Tuning a nanobody against an NADPH-dependent FMN reductase-like protein

The target is an NADPH-dependent FMN reductase-like domain-containing protein.

Target sequence: MSAVLLVHHAPSPRLRRILEALERGLAHPELEGVEVESVPALATTDDHVLRADGYVLLTPANFGYMSGALKHFFDRTYYTCEGAVAGRPFALCVHGDDDTSGAVTSVERITTGWDLRPVAPALHLTGEPGGEDLDAASEIAATVAAHLLG

Starting nanobody, numbered sequentially rather than by an antibody scheme: DVQLVESGGGLVQPGGSLRLSCAASGFLLIAYRASWFRQAPGKEREFIGAISAILGKTYYAVSEKGRFTISRDNSKNTLYLQMNSLRPEDTAVYYCAASNEVRNYSDEGSIDYWGQGTLVTVSS

A model of the two together, with the target as the first chain:
């Protein structure tokens, strides 16, 4: 059974709406047969990472960087998972008030170290998420799971 | 071996209808945004419309004006373009395309895979 791990830090109402959209995308009926684990970054372990086949990552952009919660997750799991997860598909969604590029760069330095395969360009969301933003979040999350179907 | 193959093109009278098909192989079409473009003689390739990946939401160019409908049959891994009320200015080579990009539906720079095209000629 293929599995997607959604690792998230969503401290605000805006980020929680985005998280809910990611979860809706992963729950789409066409993805039957793909298991989903949605776990806050501070609670995510290396066991979660090792047993998943693909990943969706959600973080706010905090001062040009990923959230401390997501960085803490990577600090705790990086070396155990290094070399064990290469080629697995992933997607990244980042939300901020304006510039999200630094947060994306900071995450991608680490996911490159795990040799993860991005299924799409990172999704940059700013301000109040509208319907198109939430649809894009659902699609990018669902895309990770869809790559496990084939 | 990833491939997109269009079919269903041909000669049709003005006011007529035509349905184009695009069969995908080597990948699951549902995992990608799929789109139709066309290129008339002497013109740049233009966006017709797209269908999003899992959600299946359709988007159309403003100029489409409700004459064209995009659909997808996931069990056959096939994309369709239904064209109605055809006019001579619809004469073009029609291309299907797939992209992993979840935004920028009309941007042909984001396309990962292109078909080879099928010619539609609208003439009396």
């Amino acid at each position: 059974m293929s599995a997607v791990l959604l690792v998230h830090h969503a401290p605000s109402p805006r980020l929680r709406r985005i998280l809910e959209a990611l979860e809706r995308g992963l729950a789409h009926p066409e993805l039957e047969g793909v298991e989903v684990e949605s776990v806050p970054a501070l609670a995510t372990t290396d066991d979660h990472v090792l047993r998943a086949d693909g990943y969706v990552l959600l973080t706010p952009a905090n001062f040009g960087y990923m959230s401390g919660a997501l960085k803490h997750f990577f600090d705790r799991t990086y070396y155990t998972c290094e070399g064990a997860v290469a080629g697995r598909p992933f997607a990244l969604c980042v939300h901020g008030d304006d510039d999200t590029s630094g947060a994306v760069t900071s995450v991608e330095r680490i996911t490159t170290g795990w040799d993860l395969r991005p299924v799409a360009p990172a999704l940059h969301l700013t301000g109040e998420p509208g319907g198109e933003d939430l649809d894009a979040a659902s699609e990018i999350a669902a895309t990770v799971a869809a790559h496990l179907l084939g | 071996d990833v491939q997109l193959v269009e079919s269903g093109g041909g000669l049709v009278q003005p006011g007529g209808s035509l349905r184009l098909s695009c069969a995908a192989s080597g990948f699951l079409l549902i995992a990608y945004r799929a789109s139709w473009f066309r290129q008339a003689p002497g013109k740049e390739r233009e966006f017709i419309g797209a269908i999003s990946a899992i959600l299946g939401k359709t988007y159309y160019a403003v100029s489409e004006k409700g004459r064209f409908t995009i659909s997808r049959d996931n069990s056959k891994n096939t994309l369709y373009l239904q064209m109605n009320s055809l006019r001579p200015e619809d004469t073009a080579v029609y291309y299907c395309a797939a992209s992993n990009e979840v935004r920028n539906y009309s941007d042909e720079g984001s396309i990962d895979y292109w078909g080879q095209g099928t010619l539609v000629t609208v003439s009396s």

All structures and binding outcomes here are computed predictions, not laboratory measurements.

The first candidate is L55I+R103Q. The binder's Leu55, in CDR2, rests against the target's Asp135, Ser138 and Glu139. Its Arg103, in CDR3, touches target Leu123 and Ala136, hydrogen-bonds to the His124 backbone and forms a salt bridge with Asp133. The pair probably leaves the binder holding the target less tightly. Ile55 touches target His28 and Glu139, while Gln103 keeps only Leu123. Losing the salt bridge is a plausible cost, although backbone hydrogen bonds from CDR2 to Glu139 disappear too.

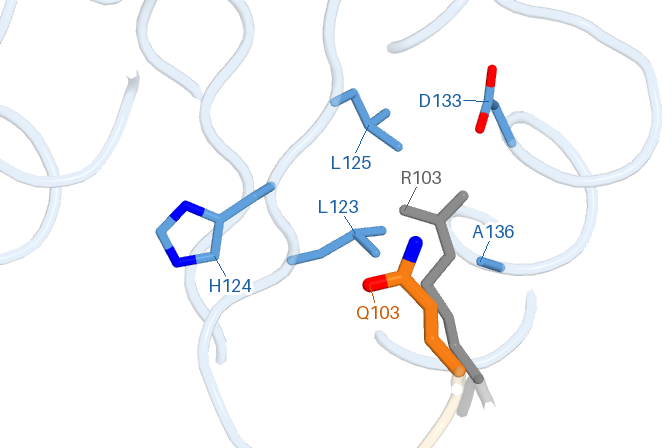
R103Q, with the old side chain in gray, the new one in orange and target residues, including Leu123, His124 and Asp133, in blue. In every panel, a dashed line is a polar contact in that particular model; a bond that most other predictions lack is treated as absent in the text.

Next comes L55S+N100P+N104D. Leu55 lies along the target's Glu139 helix, Asn100 touches target Ala120 and hydrogen-bonds to the Val119 backbone, and Asn104 has no lasting partner. The predicted verdict is an impaired binder. Ser55 hydrogen-bonds to Glu139 but gives up leucine's packing, and Pro100 keeps only Ala120. The binder's Lys57 also loses its salt bridge to target Asp135, and its Glu101 ends up near the like-charged Glu139. Any of these changes could contribute.

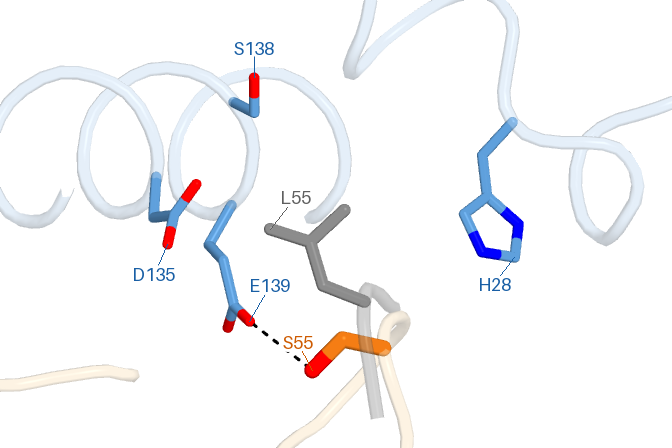
L55S beside target Asp135, Ser138 and Glu139.

I30S+N100T+E101G changes Ile30 in CDR1, which touches target Glu30, along with Asn100 and Glu101, which lie against the target loop from Val119 to Pro121. This variant is modelled as binding far less strongly than the parent sequence, the best design so far. Ser30 has no steady contact, and Thr100 and Gly101 only graze the loop. Thinner packing on both patches, perhaps with extra flexibility from glycine, is the likely cause.

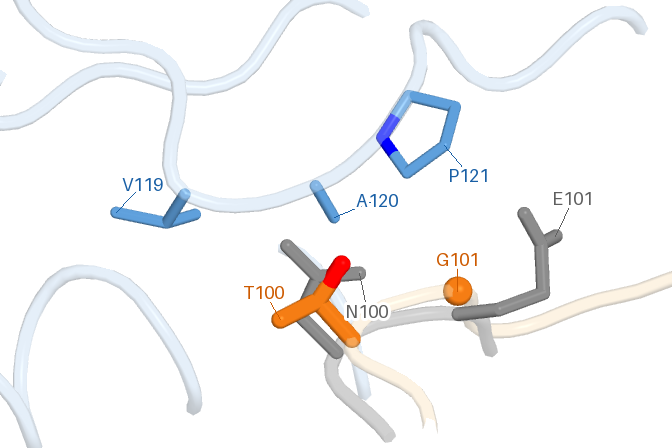
N100T and E101G beside target Val119, Ala120 and Pro121.

In I54V+E101P, the outgoing Ile54 sits among the target's His28, Leu31, Ala142 and Ala146, and Glu101 touches target Pro121. Against the parent sequence, the pair is predicted to make a better binder, and both replacements are carried forward. Val54 keeps those neighbors except Ala146, and Pro101 meets target Ala120 and Thr143. Proline may stiffen CDR3 while removing a negative charge near an acidic surface, but its share cannot be separated from valine's.

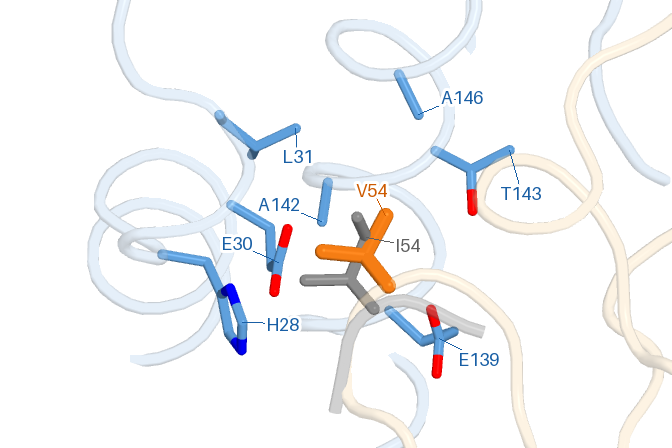
I54V among target His28, Leu31, Ala142 and Ala146.

Y32A+R103Y replaces the binder's Tyr32, now against target His147, and Arg103, still paired with target Asp133. Together they weaken predicted binding. Ala32 makes no lasting contact, while Tyr103 shifts to target Pro121 and hydrogen-bonds to the Ala122 backbone. These new contacts apparently do not repay the loss of the aromatic packing and the salt bridge.

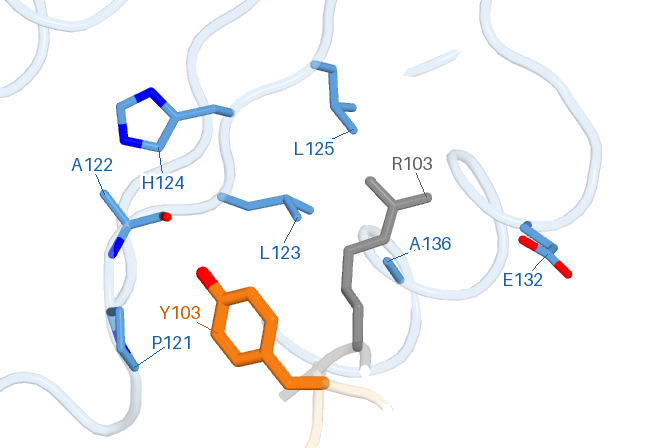
R103Y near target Pro121, Ala122 and Leu123.

L28I+N100T alters Leu28, which touches target Leu149 and Gly150, and Asn100, which touches target Ala120. The binder is expected to hold the target about as tightly as before, so the parent sequence stays. Ile28 retains Leu149, and Thr100 only brushes its neighboring loop. Neither the Gly150 contact nor the asparagine seems to contribute much here.

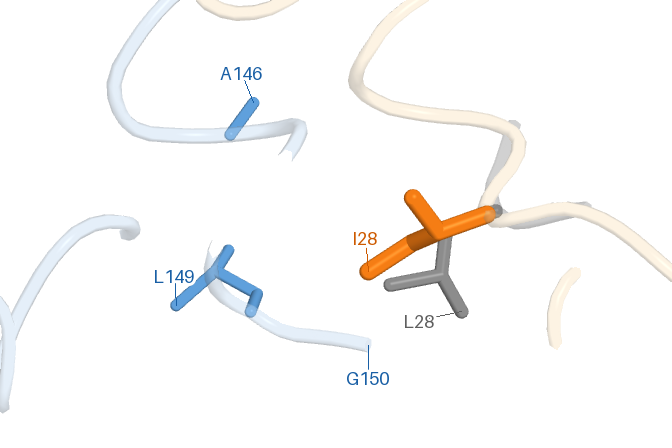
L28I beside target Ala146, Leu149 and Gly150.

A53R puts a long, positive side chain in place of a CDR2 alanine that lies against target Glu139 and hydrogen-bonds to it through the backbone. The computed verdict is a severely impaired binder. No reliable bound arrangement emerges, so there are no new contacts to read. Arginine might seem a natural partner for glutamate, but there is probably no room for it where the backbone approaches so closely.

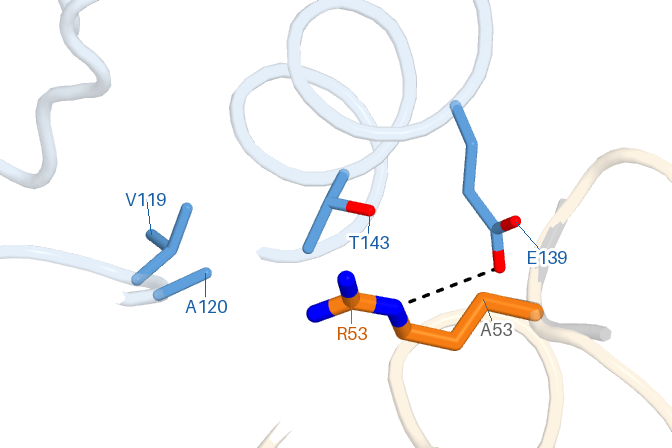
A53R with target Val119, Ala120, Glu139 and Thr143.

A53H+V54K+N100Y changes Ala53 beside target Glu139, Val54 against target His28, Leu31 and Ala142, and Asn100 beside target Ala120. The variant is predicted to bind much less strongly than the parent sequence, and its placement is uncertain. Histidine may crowd the helix, and lysine would bring charge into a largely nonpolar patch, though no single replacement can be blamed.

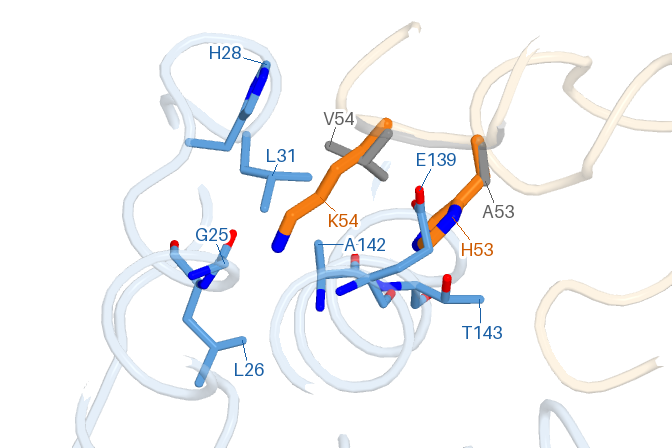
V54K and A53H, overlaid on the parent sequence's pose, near target His28, Leu31, Glu139 and Ala142.

I30F+L55F places aromatic rings where Ile30 meets target Glu30 and Leu55 meets target Asp135, Ser138 and Glu139. Compared with the parent sequence, the prediction is a poorer binder. Phe30 adds contacts with target Leu31 and Ala146, and Phe55 reaches Gly25, His28 and Ala142. However, the binder's Ser52 and Val54 lose their hydrogen bonds to Glu139. The rings may gain their extra surface by nudging CDR2 out of position.

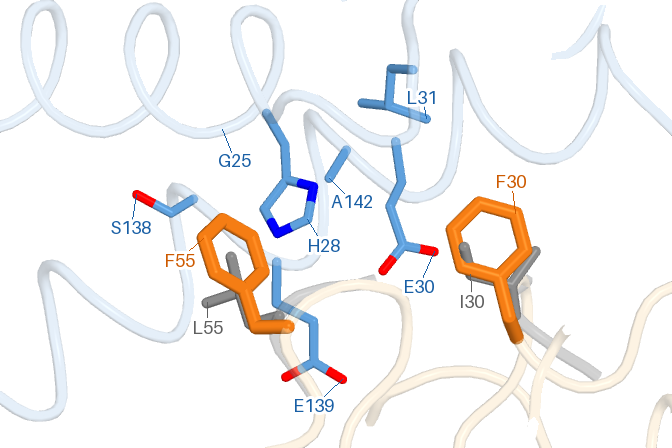
L55F and I30F around target His28, Glu30, Leu31 and Glu139.

L28I+V54Y revisits Leu28, next to target Leu149 and Gly150, and Val54, nestled against target His28, Leu31 and Ala142. The combination sharply weakens computed binding, leaving no dependable picture of the complex. Since L28I was tolerated in an earlier candidate, suspicion falls on tyrosine, whose ring is probably too large for the space valine fills.

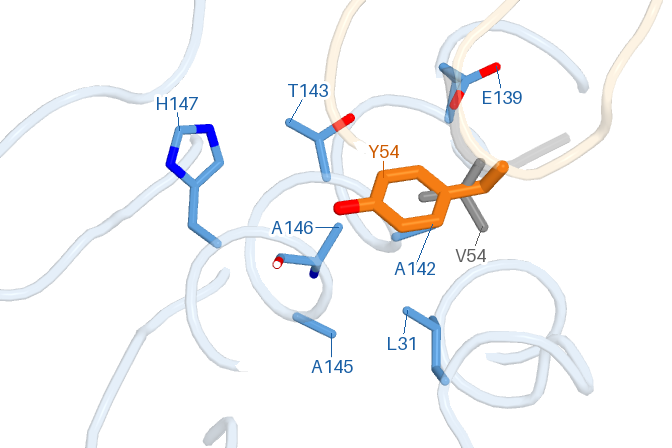
V54Y, superimposed on the parent sequence's pose, near target Leu31, Ala142 and Ala146.

V54R+P101E+V102F changes that same valine, plus Pro101, which touches target Ala120 and Thr143, and Val102, which touches target Pro121. The resulting binder is expected to hold the target far less tightly. It cannot be placed with confidence, so contacts offer no explanation. A bulky charge at 54, the returning acid at 101 and a larger side chain at 102 could each interfere.

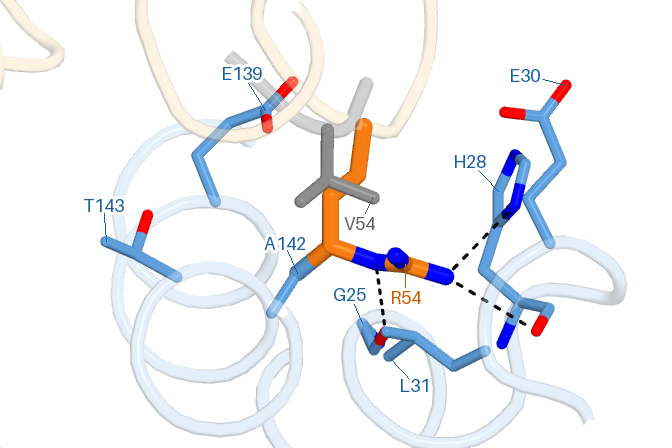
V54R among target His28, Glu30, Leu31 and Ala142.

L55V, on its own, shortens the leucine lying along target Asp135, Ser138 and Glu139. The predicted verdict is a roughly equivalent binder, and the replacement is not kept. Val55 touches target His28 instead, and hydrogen bonds from binder positions 52, 54 and 55 to Glu139 drop out. New packing elsewhere, including Arg103 against target Leu123, may compensate. Losing those bonds is evidently not always costly.

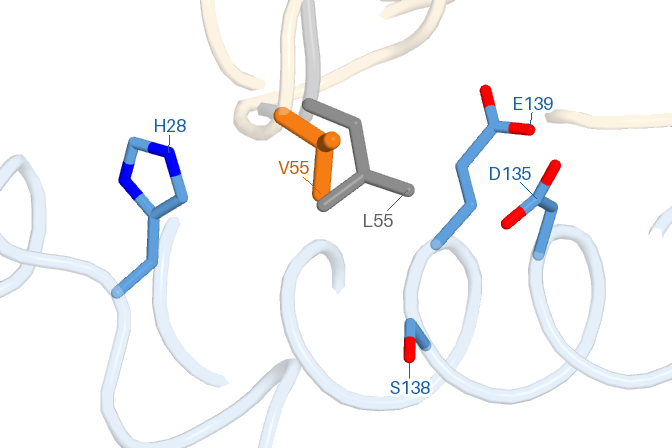
L55V beside target His28, Asp135, Ser138 and Glu139.

I30M+V54N+L55K replaces Ile30 at target Glu30, Val54 at the patch around target Leu31, and Leu55 on the Glu139 helix. In the model, this variant binds far less strongly than the parent sequence and has no well-defined position on the target. Making both hydrophobic CDR2 residues polar probably raises the cost of burying them, though methionine's part is unknown.

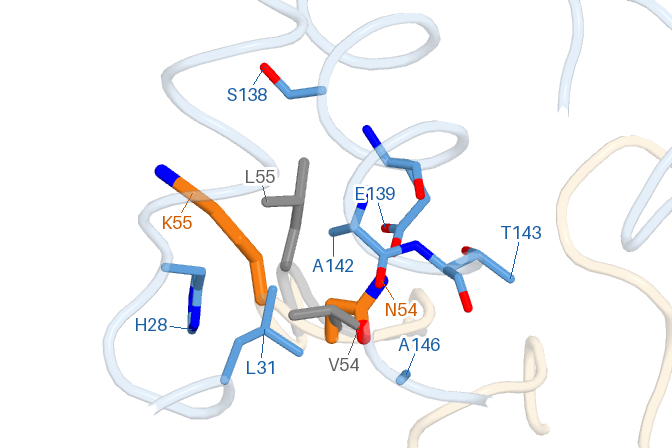
V54N and L55K, laid over the parent sequence's pose, near target His28, Leu31, Glu139 and Ala142.

A53H now appears alone, replacing the alanine tucked against target Glu139. Against the parent sequence, it is predicted to give a much poorer binder, with no trustworthy bound structure. Histidine and arginine differ in shape and charge but fare alike here, which points to size as the shared problem.

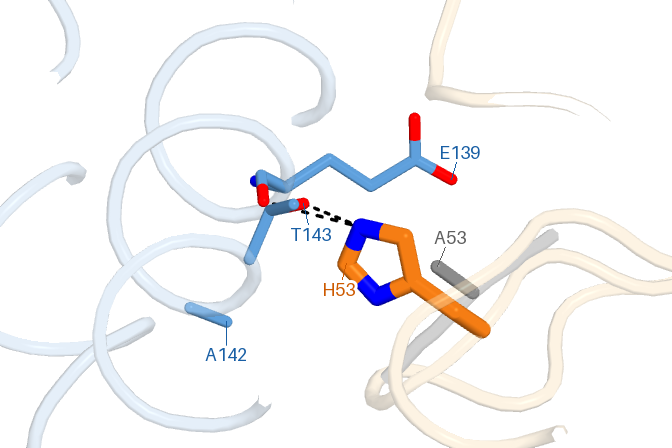
A53H beside target Glu139, Ala142 and Thr143.

In R33S+S52T+S99G, the binder's Ser52 hydrogen-bonds to target Glu139, while Arg33 and Ser99 have no steady target partners. The set strengthens predicted binding and joins the parent sequence. Thr52 keeps the hydrogen bond, Ser33 and Gly99 make no lasting contacts, and Val102 moves from target Pro121 to Ala136, Glu139 and Ile140. The loops may settle differently, but contacts at the replaced positions do not explain the gain.

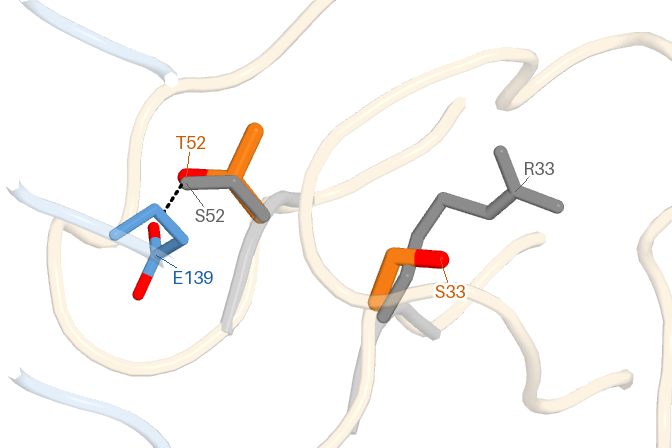
S52T and R33S with target Glu139.

N100P replaces an asparagine that now only skims target Ala120 and Pro121. The binder is expected to grip the target more tightly, and the proline is carried forward. Pro100 sits against both residues, and the binder's Ala31 gains a backbone hydrogen bond to target His147. The rigid, nonpolar ring plausibly suits this nonpolar loop. N100P also appeared in the second candidate, where its companions or the different CDR3 sequence may have masked its value.

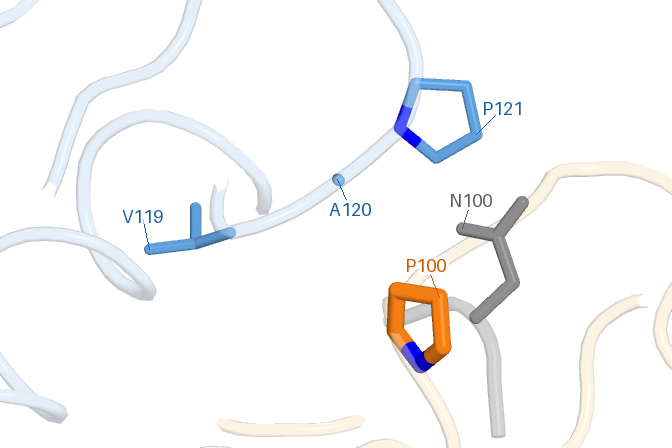
N100P beside target Val119, Ala120 and Pro121.

P101D exchanges the neighboring proline, which touches target Ala120, Glu139 and Thr143, for an acid. The computed verdict is an impaired binder. Asp101 loses Ala120 and Thr143 and holds its negative charge close to Glu139. Repulsion and lost packing are the likely reasons.

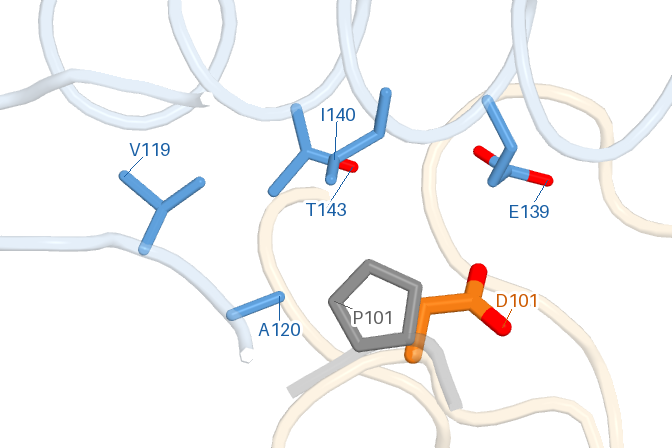
P101D near target Ala120, Glu139 and Thr143.

G56Y adds a large side chain at a CDR2 glycine that hardly reaches target Glu139. The variant is predicted to bind about as strongly as the parent sequence and is not kept. Tyr56 hydrogen-bonds to target Glu30, but Val54 loses touch with target Leu31, so gains and losses may cancel.

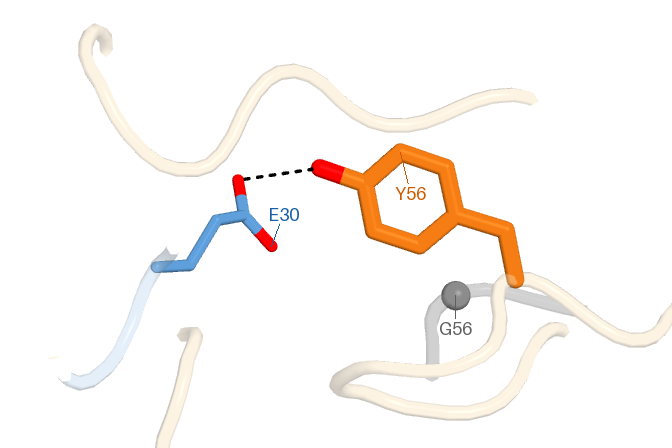
G56Y with target Glu30.

The best design overall is R33S+S52T+I54V+S99G+N100P+E101P, which is predicted to bind far better than the starting nanobody, with a confidently modelled interface.

Final sequence: DVQLVESGGGLVQPGGSLRLSCAASGFLLIAYSASWFRQAPGKEREFIGAITAVLGKTYYAVSEKGRFTISRDNSKNTLYLQMNSLRPEDTAVYYCAAGPPVRNYSDEGSIDYWGQGTLVTVSS

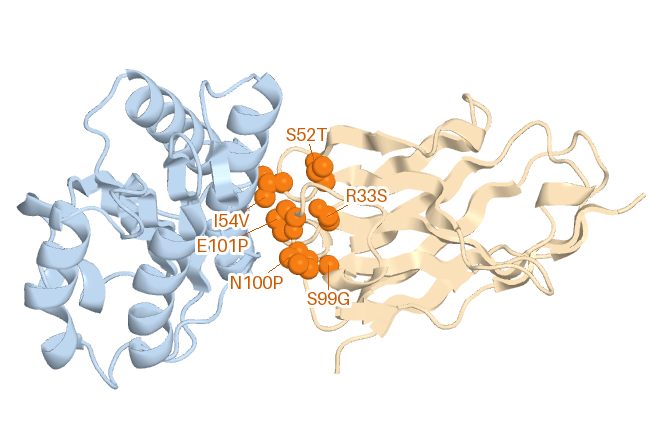
The final complex, with the target in pale blue, the binder in pale orange and side chains that differ from the start as orange spheres.

The predictions favor a compact CDR2 fitted around the target's Glu139, with hydrogen bonds from a hydroxyl side chain at binder position 52 and from the backbone at 54 and 55. They favor alanine at 53 and a modest hydrophobic residue such as valine at 54, facing target His28, Leu31 and Ala142. Position 55 accepts leucine or valine. Nearby, the best design keeps the positive Lys57 and Arg103 paired with target Asp135 and Asp133, respectively.

In CDR3, the predictions favor prolines at 100 and 101, followed by Val102, against the target's Ala120, Pro121 and Thr143. In CDR1, they favor retaining aliphatic side chains at 28 and 30, against target Leu149 and Glu30, and Ala31 and Tyr32 by His147, although no CDR1 replacement was tried alone. They argue against bulk at 53, large or polar residues at 54, an acid at 101 and, more tentatively, giving up the charge at 103.